Recognition of the toxin RelG by a nanobody

This site on RelG, a toxin from the Bacteroidota/Chlorobiota group, presents a mixed surface. Its helices expose hydrophobic side chains among polar and charged ones, and a neighbouring strand offers backbone hydrogen bonds. A binder must fit both shapes while compensating for the water it strips from polar groups.

The target sequence is: MNWKIEYNKEAVRNLEKISLSDRNRIFKRISLLKEDPDLGKQLIGPLKGLRSLRIGNYRVIYKKETHIITVIIIAIGHRKNIYKK

The starting nanobody (VHH) is: QVQLQESGGGLVQAGGSLRLSCTTSGFSFSTWGLSWFRQAPGEEREFVGAIYLIVDTPDYADSVKGRFTISRDNAKNTFYLQMNSLKTEDTAVYYCAKSNKFSTGINASDQDYWGQGTQVTVSS

Each chain is numbered sequentially, without an antibody scheme. The structures and every shift in binding come from computation, and no measurement confirms them.

At the start, the binder's CDR2 loop lies against the target's helical residues L15, R23, N24, F27 and K34. Its CDR3 loop follows the target strand from K4 to Y7 and also reaches V12 and F27. Each round changes the reference, meaning the best design so far, and is compared with it.

Round 1. S103I, in CDR3, gives a predicted gain. Serine donates a hydrogen bond to the backbone of target I5, whereas isoleucine rests against target E6. Covering the carbon stem of that glutamate appears to be worth more than the polar bond. The variant becomes the reference.

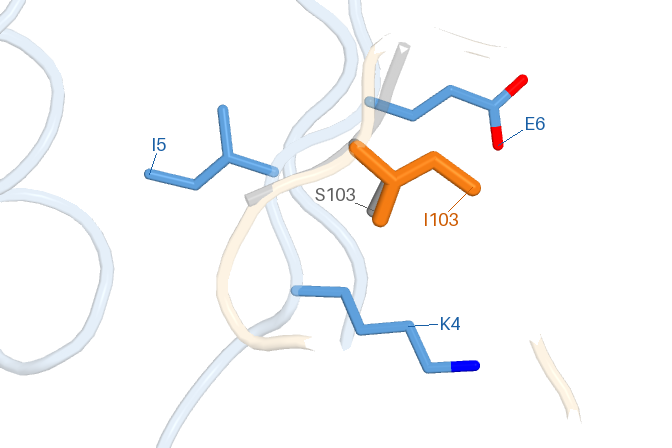
S103I is shown with the old side chain in gray, the new one in orange, and target K4, I5 and E6 in blue. Only one of the repeated predictions is pictured each time, with dashes for its possible hydrogen bonds; the text follows the consensus of the predictions, so the two can differ.

Round 2. With P58T in CDR2, computed binding goes up, and the change is kept. Neither side chain makes lasting contact with RelG, but the neighbours adjust. Hydrogen bonds to target N24 now come from binder T57 and the V55 backbone instead of the D56 backbone, and V55 stops packing against N24. Binder W32 also meets target V12. Removing proline's constraint may let the loop settle more favorably.

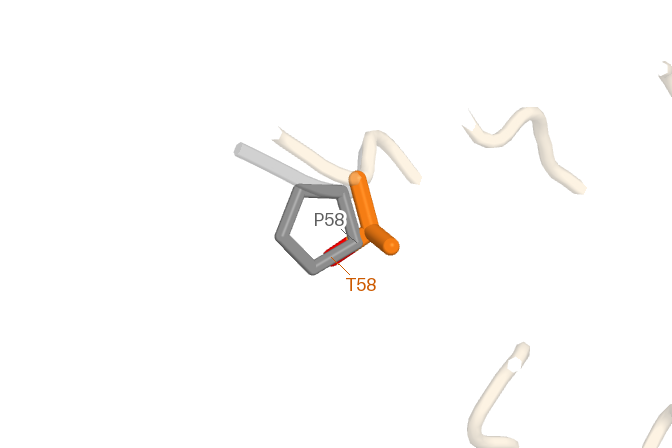
P58T is shown with no target residue near enough to draw.

Round 3. Y52F and V55L, both in CDR2, bring a large predicted loss, so the reference stands. Without its hydroxyl, residue 52 no longer holds target F27. L55 still reaches F27 but lacks valine's contacts with target R23 and N24. Farther away, binder F102 leaves F27 and meets target K9, and the salt bridge from binder K101 to target E6 breaks. These conservative substitutions seem to shift the whole interface, though their effects cannot be separated.

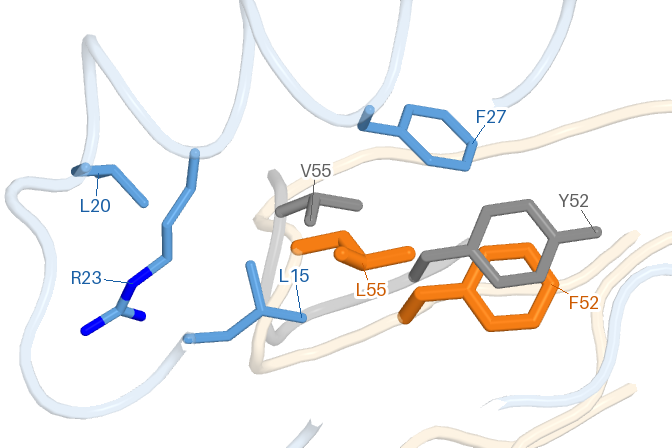
Y52F and V55L appear with target L15, L20, R23 and F27.

Round 4. I54D, in CDR2, scores far below the reference and is dropped. Isoleucine lies against target L15 and E16 while its backbone bonds to R23. The aspartate variant cannot be placed reliably on RelG, plausibly because a carboxylate is costly to dehydrate where a hydrocarbon fits.

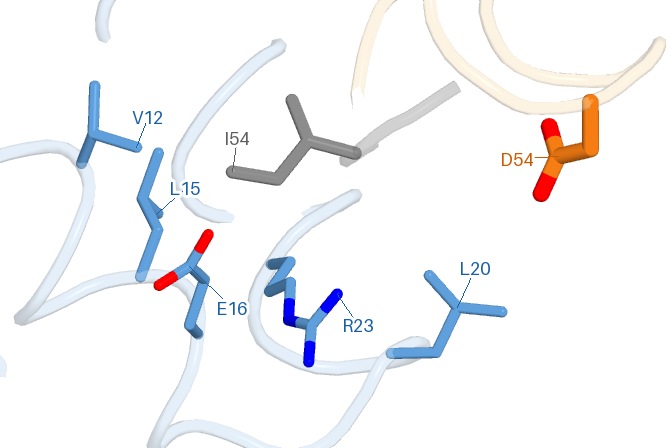
I54D is laid onto the reference pose beside target L15, E16 and R23.

Round 5. Predicted affinity falls steeply when CDR3 takes F102R and G105M, and neither is kept. In the reference, F102 nestles among target Y7, V12 and F27 and pairs with the Y7 backbone, while G105 only brushes target W3, K4 and K34. No dependable arrangement emerges for the variant. Charge in a hydrophobic cluster, bulk at the glycine, or both could be responsible.

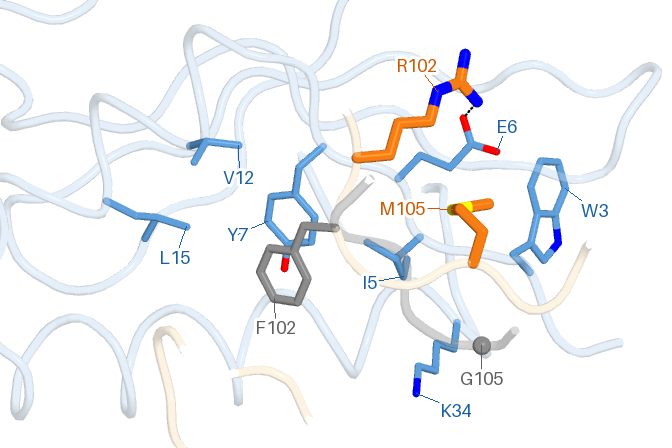
F102R and G105M are shown with target W3, Y7, V12 and K34.

Round 6. The CDR3 pair F102G and I103R gives a large predicted loss and is set aside. It removes the aromatic ring and puts a cation in place of the isoleucine that lies across target K4 and E6. Arginine could in principle pair with E6, but the modelled complex is too uncertain to support that idea.

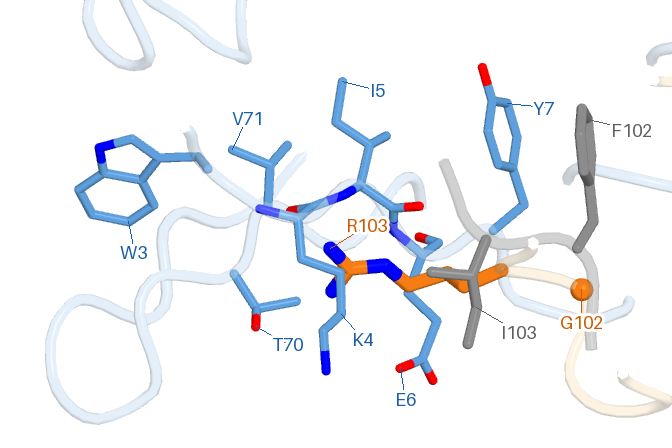
F102G and I103R are overlaid on the reference pose near target K4, E6 and Y7.

Round 7. T57D in CDR2 comes with N107T in CDR3, and predicted affinity rises. Residue 57 stays against target F27 and exchanges a hydrogen bond to N24 for a salt bridge to K28, while the backbone of binder D56 takes up N24. Residue 107 has no persistent partner on RelG in either form. The new charge pair is the likelier cause, although this round does not isolate it. Both changes enter the reference.

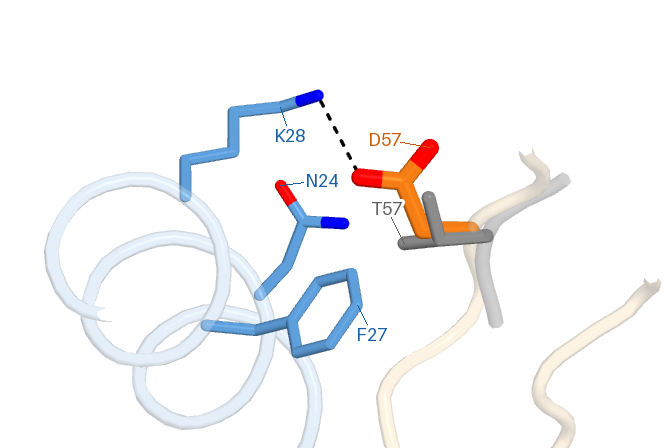
T57D appears beside target N24, F27 and K28.

Round 8. Computed binding goes down with D56I in CDR2 and K101R in CDR3, and the pair is discarded. Residue 56 still touches target L20 and bonds to N24 through its backbone, and arginine preserves the salt bridge to target E6. The contacts leave this result unexplained.

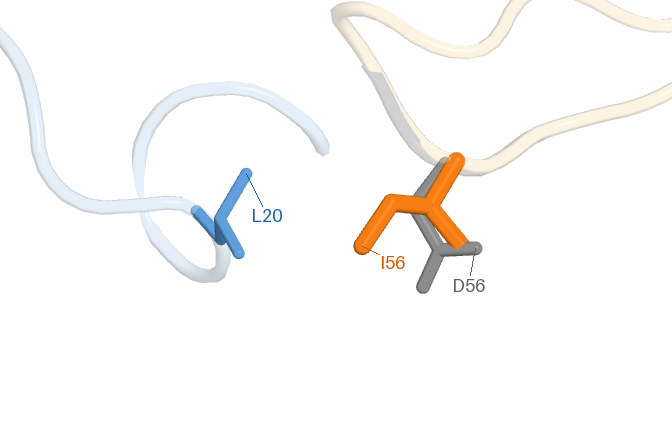
D56I is shown next to target L20.

Round 9. G105L, alone in CDR3, produces a large predicted loss and is not retained. Glycine grazes target K4 and K34, while the leucine variant has no well-defined position on RelG. There may be no room for a side chain, or the loop may need backbone angles that glycine adopts most easily.

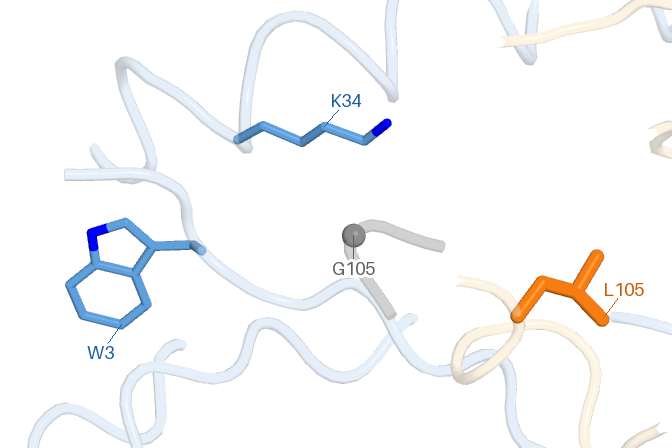
G105L is laid onto the reference pose with target W3 and K34.

Round 10. The CDR2 variant with D56W and D57V scores below the reference, which stays in place. Packing against target L20 and F27 survives, and binder I54 adds contact with target E16. However, residue 56 loses its backbone bond to target N24, and the salt bridges from binder positions 57 and 59 to target K28 and K34 disappear. Hydrophobic surface seems a poor substitute for these polar links.

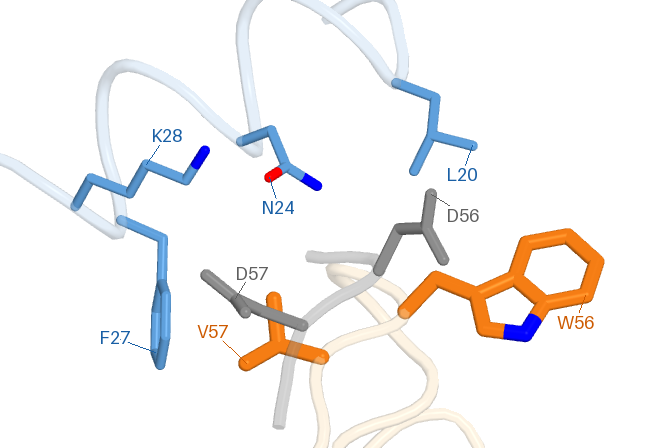
D56W and D57V appear with target L20, N24, F27 and K28.

Round 11. D57T in CDR2 and K101N in CDR3 send predicted affinity sharply down, and neither carries forward. They remove the charges that pair with target K28 and E6, leaving the binder's placement uncertain. Earlier references dock with T57, which casts suspicion on K101N or the combination.

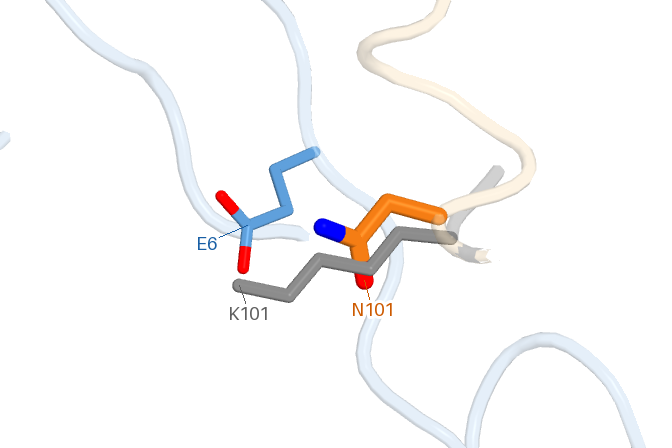
K101N is superimposed on the reference pose beside target E6.

Round 12. For G105F in CDR3, the predicted loss is large, and glycine stays. An aromatic ring replaces a residue that only skims target K4 and K34, and no trustworthy complex results. As with leucine, crowding or loop strain is a reasonable inference.

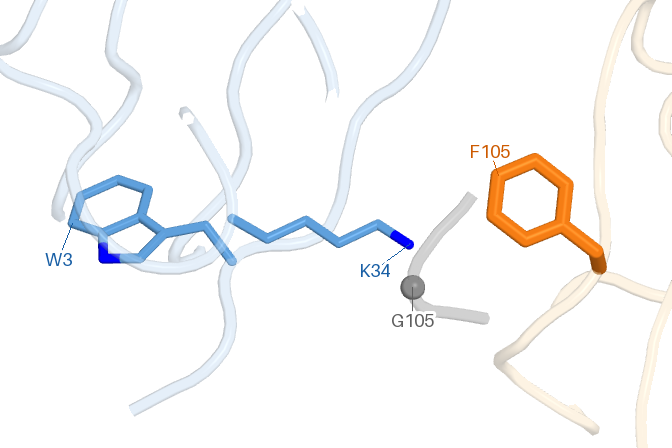
G105F is placed on the reference pose near target W3 and K34.

Round 13. I103G, in CDR3, scores far below the reference and is dropped. Isoleucine's packing against target K4 and E6 gives way to glancing contact with I5, E6 and Y7. Binder W32 loses target V12, binder D59 loses target K34, and binder D110 stops packing against K4, although binder T31 gains a hydrogen bond to target E16. Since isoleucine also outscores serine, its branched side chain probably helps seat the loop along the strand.

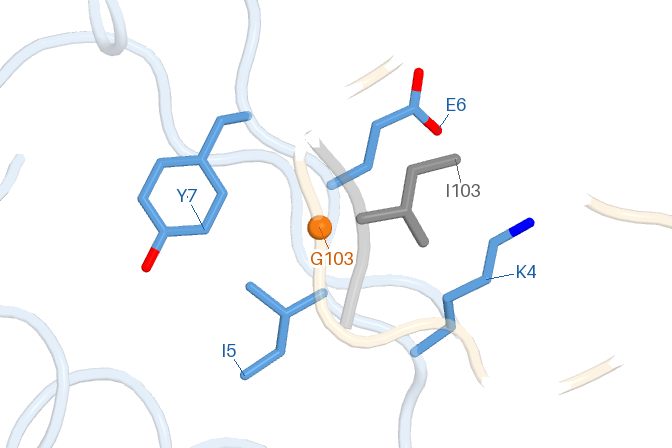
I103G is shown along target K4, I5, E6 and Y7.

Round 14. With D57S in CDR2 and D110L in CDR3, computed binding drops steeply, and the reference is unchanged. The aspartates form salt bridges to target K28 and K4 respectively, which neither replacement can do. The variant finds no convincing orientation, perhaps because both loops lose charge pairing at once.

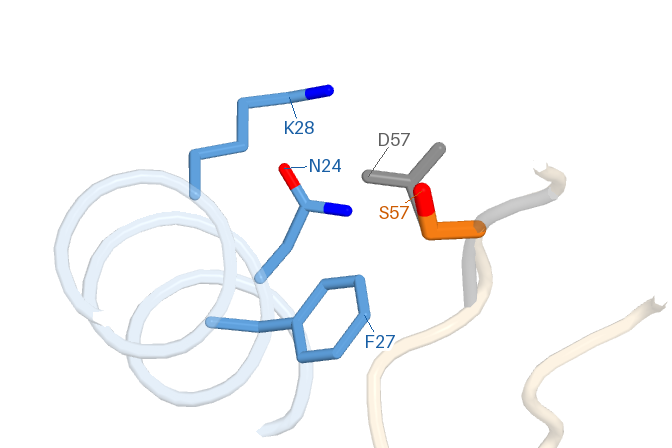
D57S is overlaid on the reference pose with target N24, F27 and K28.

Round 15. Predicted affinity falls with the single CDR2 change D57I, so aspartate remains. Isoleucine lies against target N24, F27 and K28 but cannot form the salt bridge. The bond from the binder's D56 backbone to N24 also goes, as does the bridge from binder D59 to target K34. Charge appears to matter more here than broader packing.

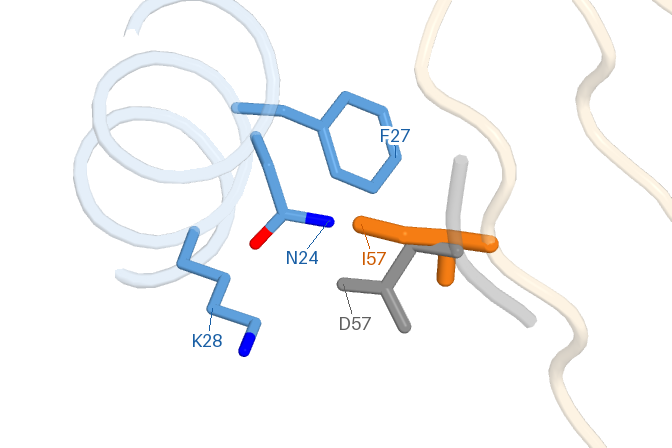
D57I appears among target N24, F27 and K28.

Round 16. G105Q and D110Y, both in CDR3, give a large predicted loss and are left behind. One adds bulk near target K4 and K34, and the other removes the carboxylate paired with K4. The binder's position is unresolved, and either change might suffice to explain that.

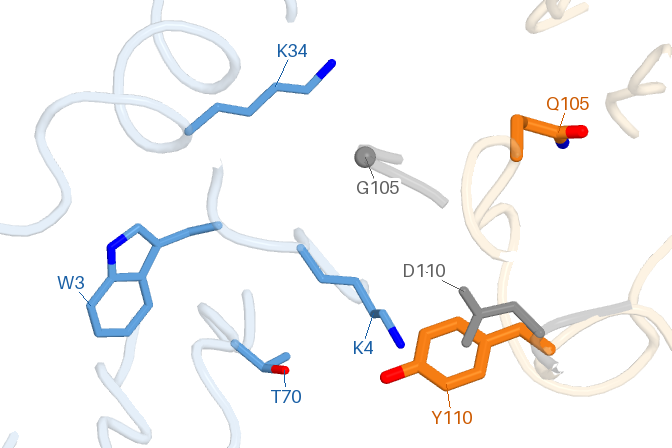
G105Q and D110Y are laid onto the reference pose near target W3, K4, K34 and T70.

Round 17. D110G, in CDR3, takes computed binding far down and is not adopted. Aspartate both rests against target K4 and pairs with its charge, and with glycine there is no reliable model of the complex. This single change suggests that losing D110 also contributes in rounds 14 and 16.

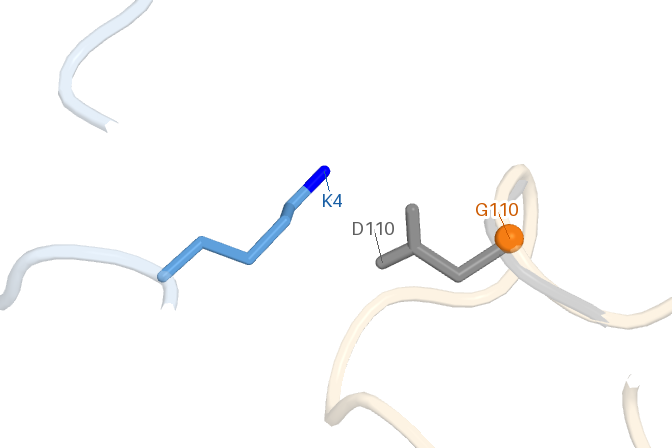
D110G is superimposed on the reference pose beside target K4.

Round 18. V55D in CDR2 with K101N in CDR3 scores far below the reference, and both are rejected. A charge replaces the valine lying against target R23 and F27, and target E6 loses its cationic partner. Either could be costly, but the variant's contacts cannot be assigned with confidence.

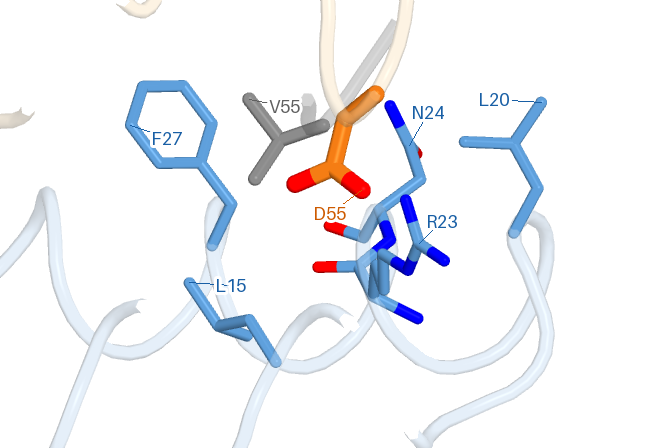
V55D is placed on the reference pose near target R23, N24 and F27.

Round 19. I106V and Q111M, both in CDR3, yield a predicted gain and join the reference. Neither position engages RelG consistently before or after, so the contacts do not explain the gain, and neither change can be credited alone.

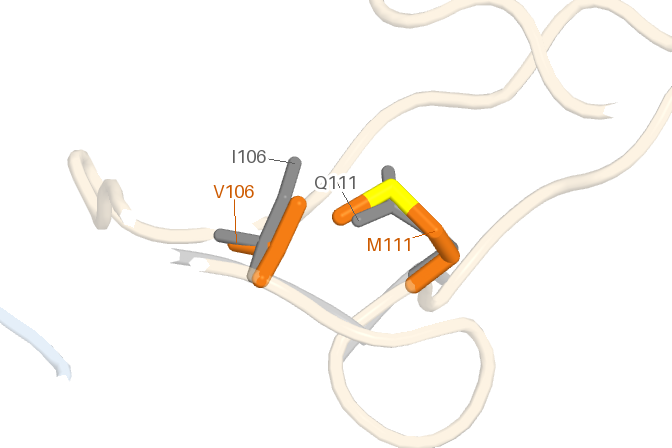
I106V and Q111M are shown with no target residue within drawing range.

The best design overall is that of round 19, which carries T57D, P58T, S103I, I106V, N107T and Q111M. Its predicted binding is far above that of the start, and its interface is modelled with confidence.

Its sequence is: QVQLQESGGGLVQAGGSLRLSCTTSGFSFSTWGLSWFRQAPGEEREFVGAIYLIVDDTDYADSVKGRFTISRDNAKNTFYLQMNSLKTEDTAVYYCAKSNKFITGVTASDMDYWGQGTQVTVSS

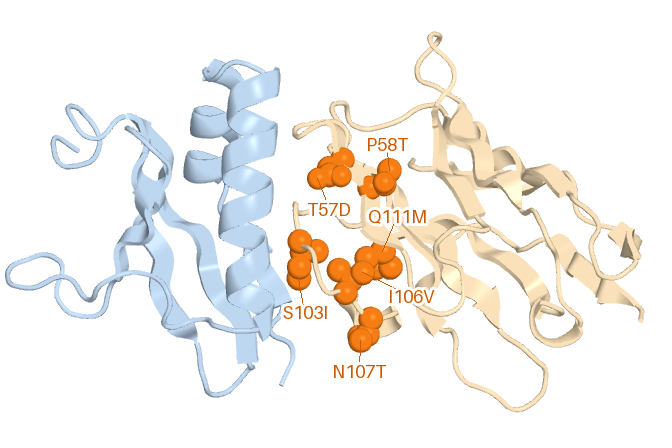
The final complex shows the target in pale blue, the binder in pale orange, and side chains that differ from the start as orange spheres.

Against RelG, the predictions favor a hydrophobic centre bordered by matched charges. At the centre, the aromatic ring of binder F102 meets target Y7, V12, L15 and F27. Binder Y52 and V55 also cover F27, with I54 on target L15 and W32 on target V12. Along the strand, the backbones of binder F102 and T104 pair with target Y7 and I5, and a branched hydrophobic residue at 103 lies over target E6.

At the border, the favored pattern is aspartate at binder positions 57, 59 and 110, facing target K28, K34 and K4, and lysine at 101, facing target E6. Single changes support the choices at 57 and 110, whereas 101 is varied only in pairs and the case for 59 rests on contacts alone. The predictions also prefer glycine at binder position 105 and threonine over proline at 58, probably for reasons of fit or loop shape. They count against putting charge into the hydrophobic centre, removing the side chain at 103, adding bulk at 105, and trading the salt bridges for neutral packing.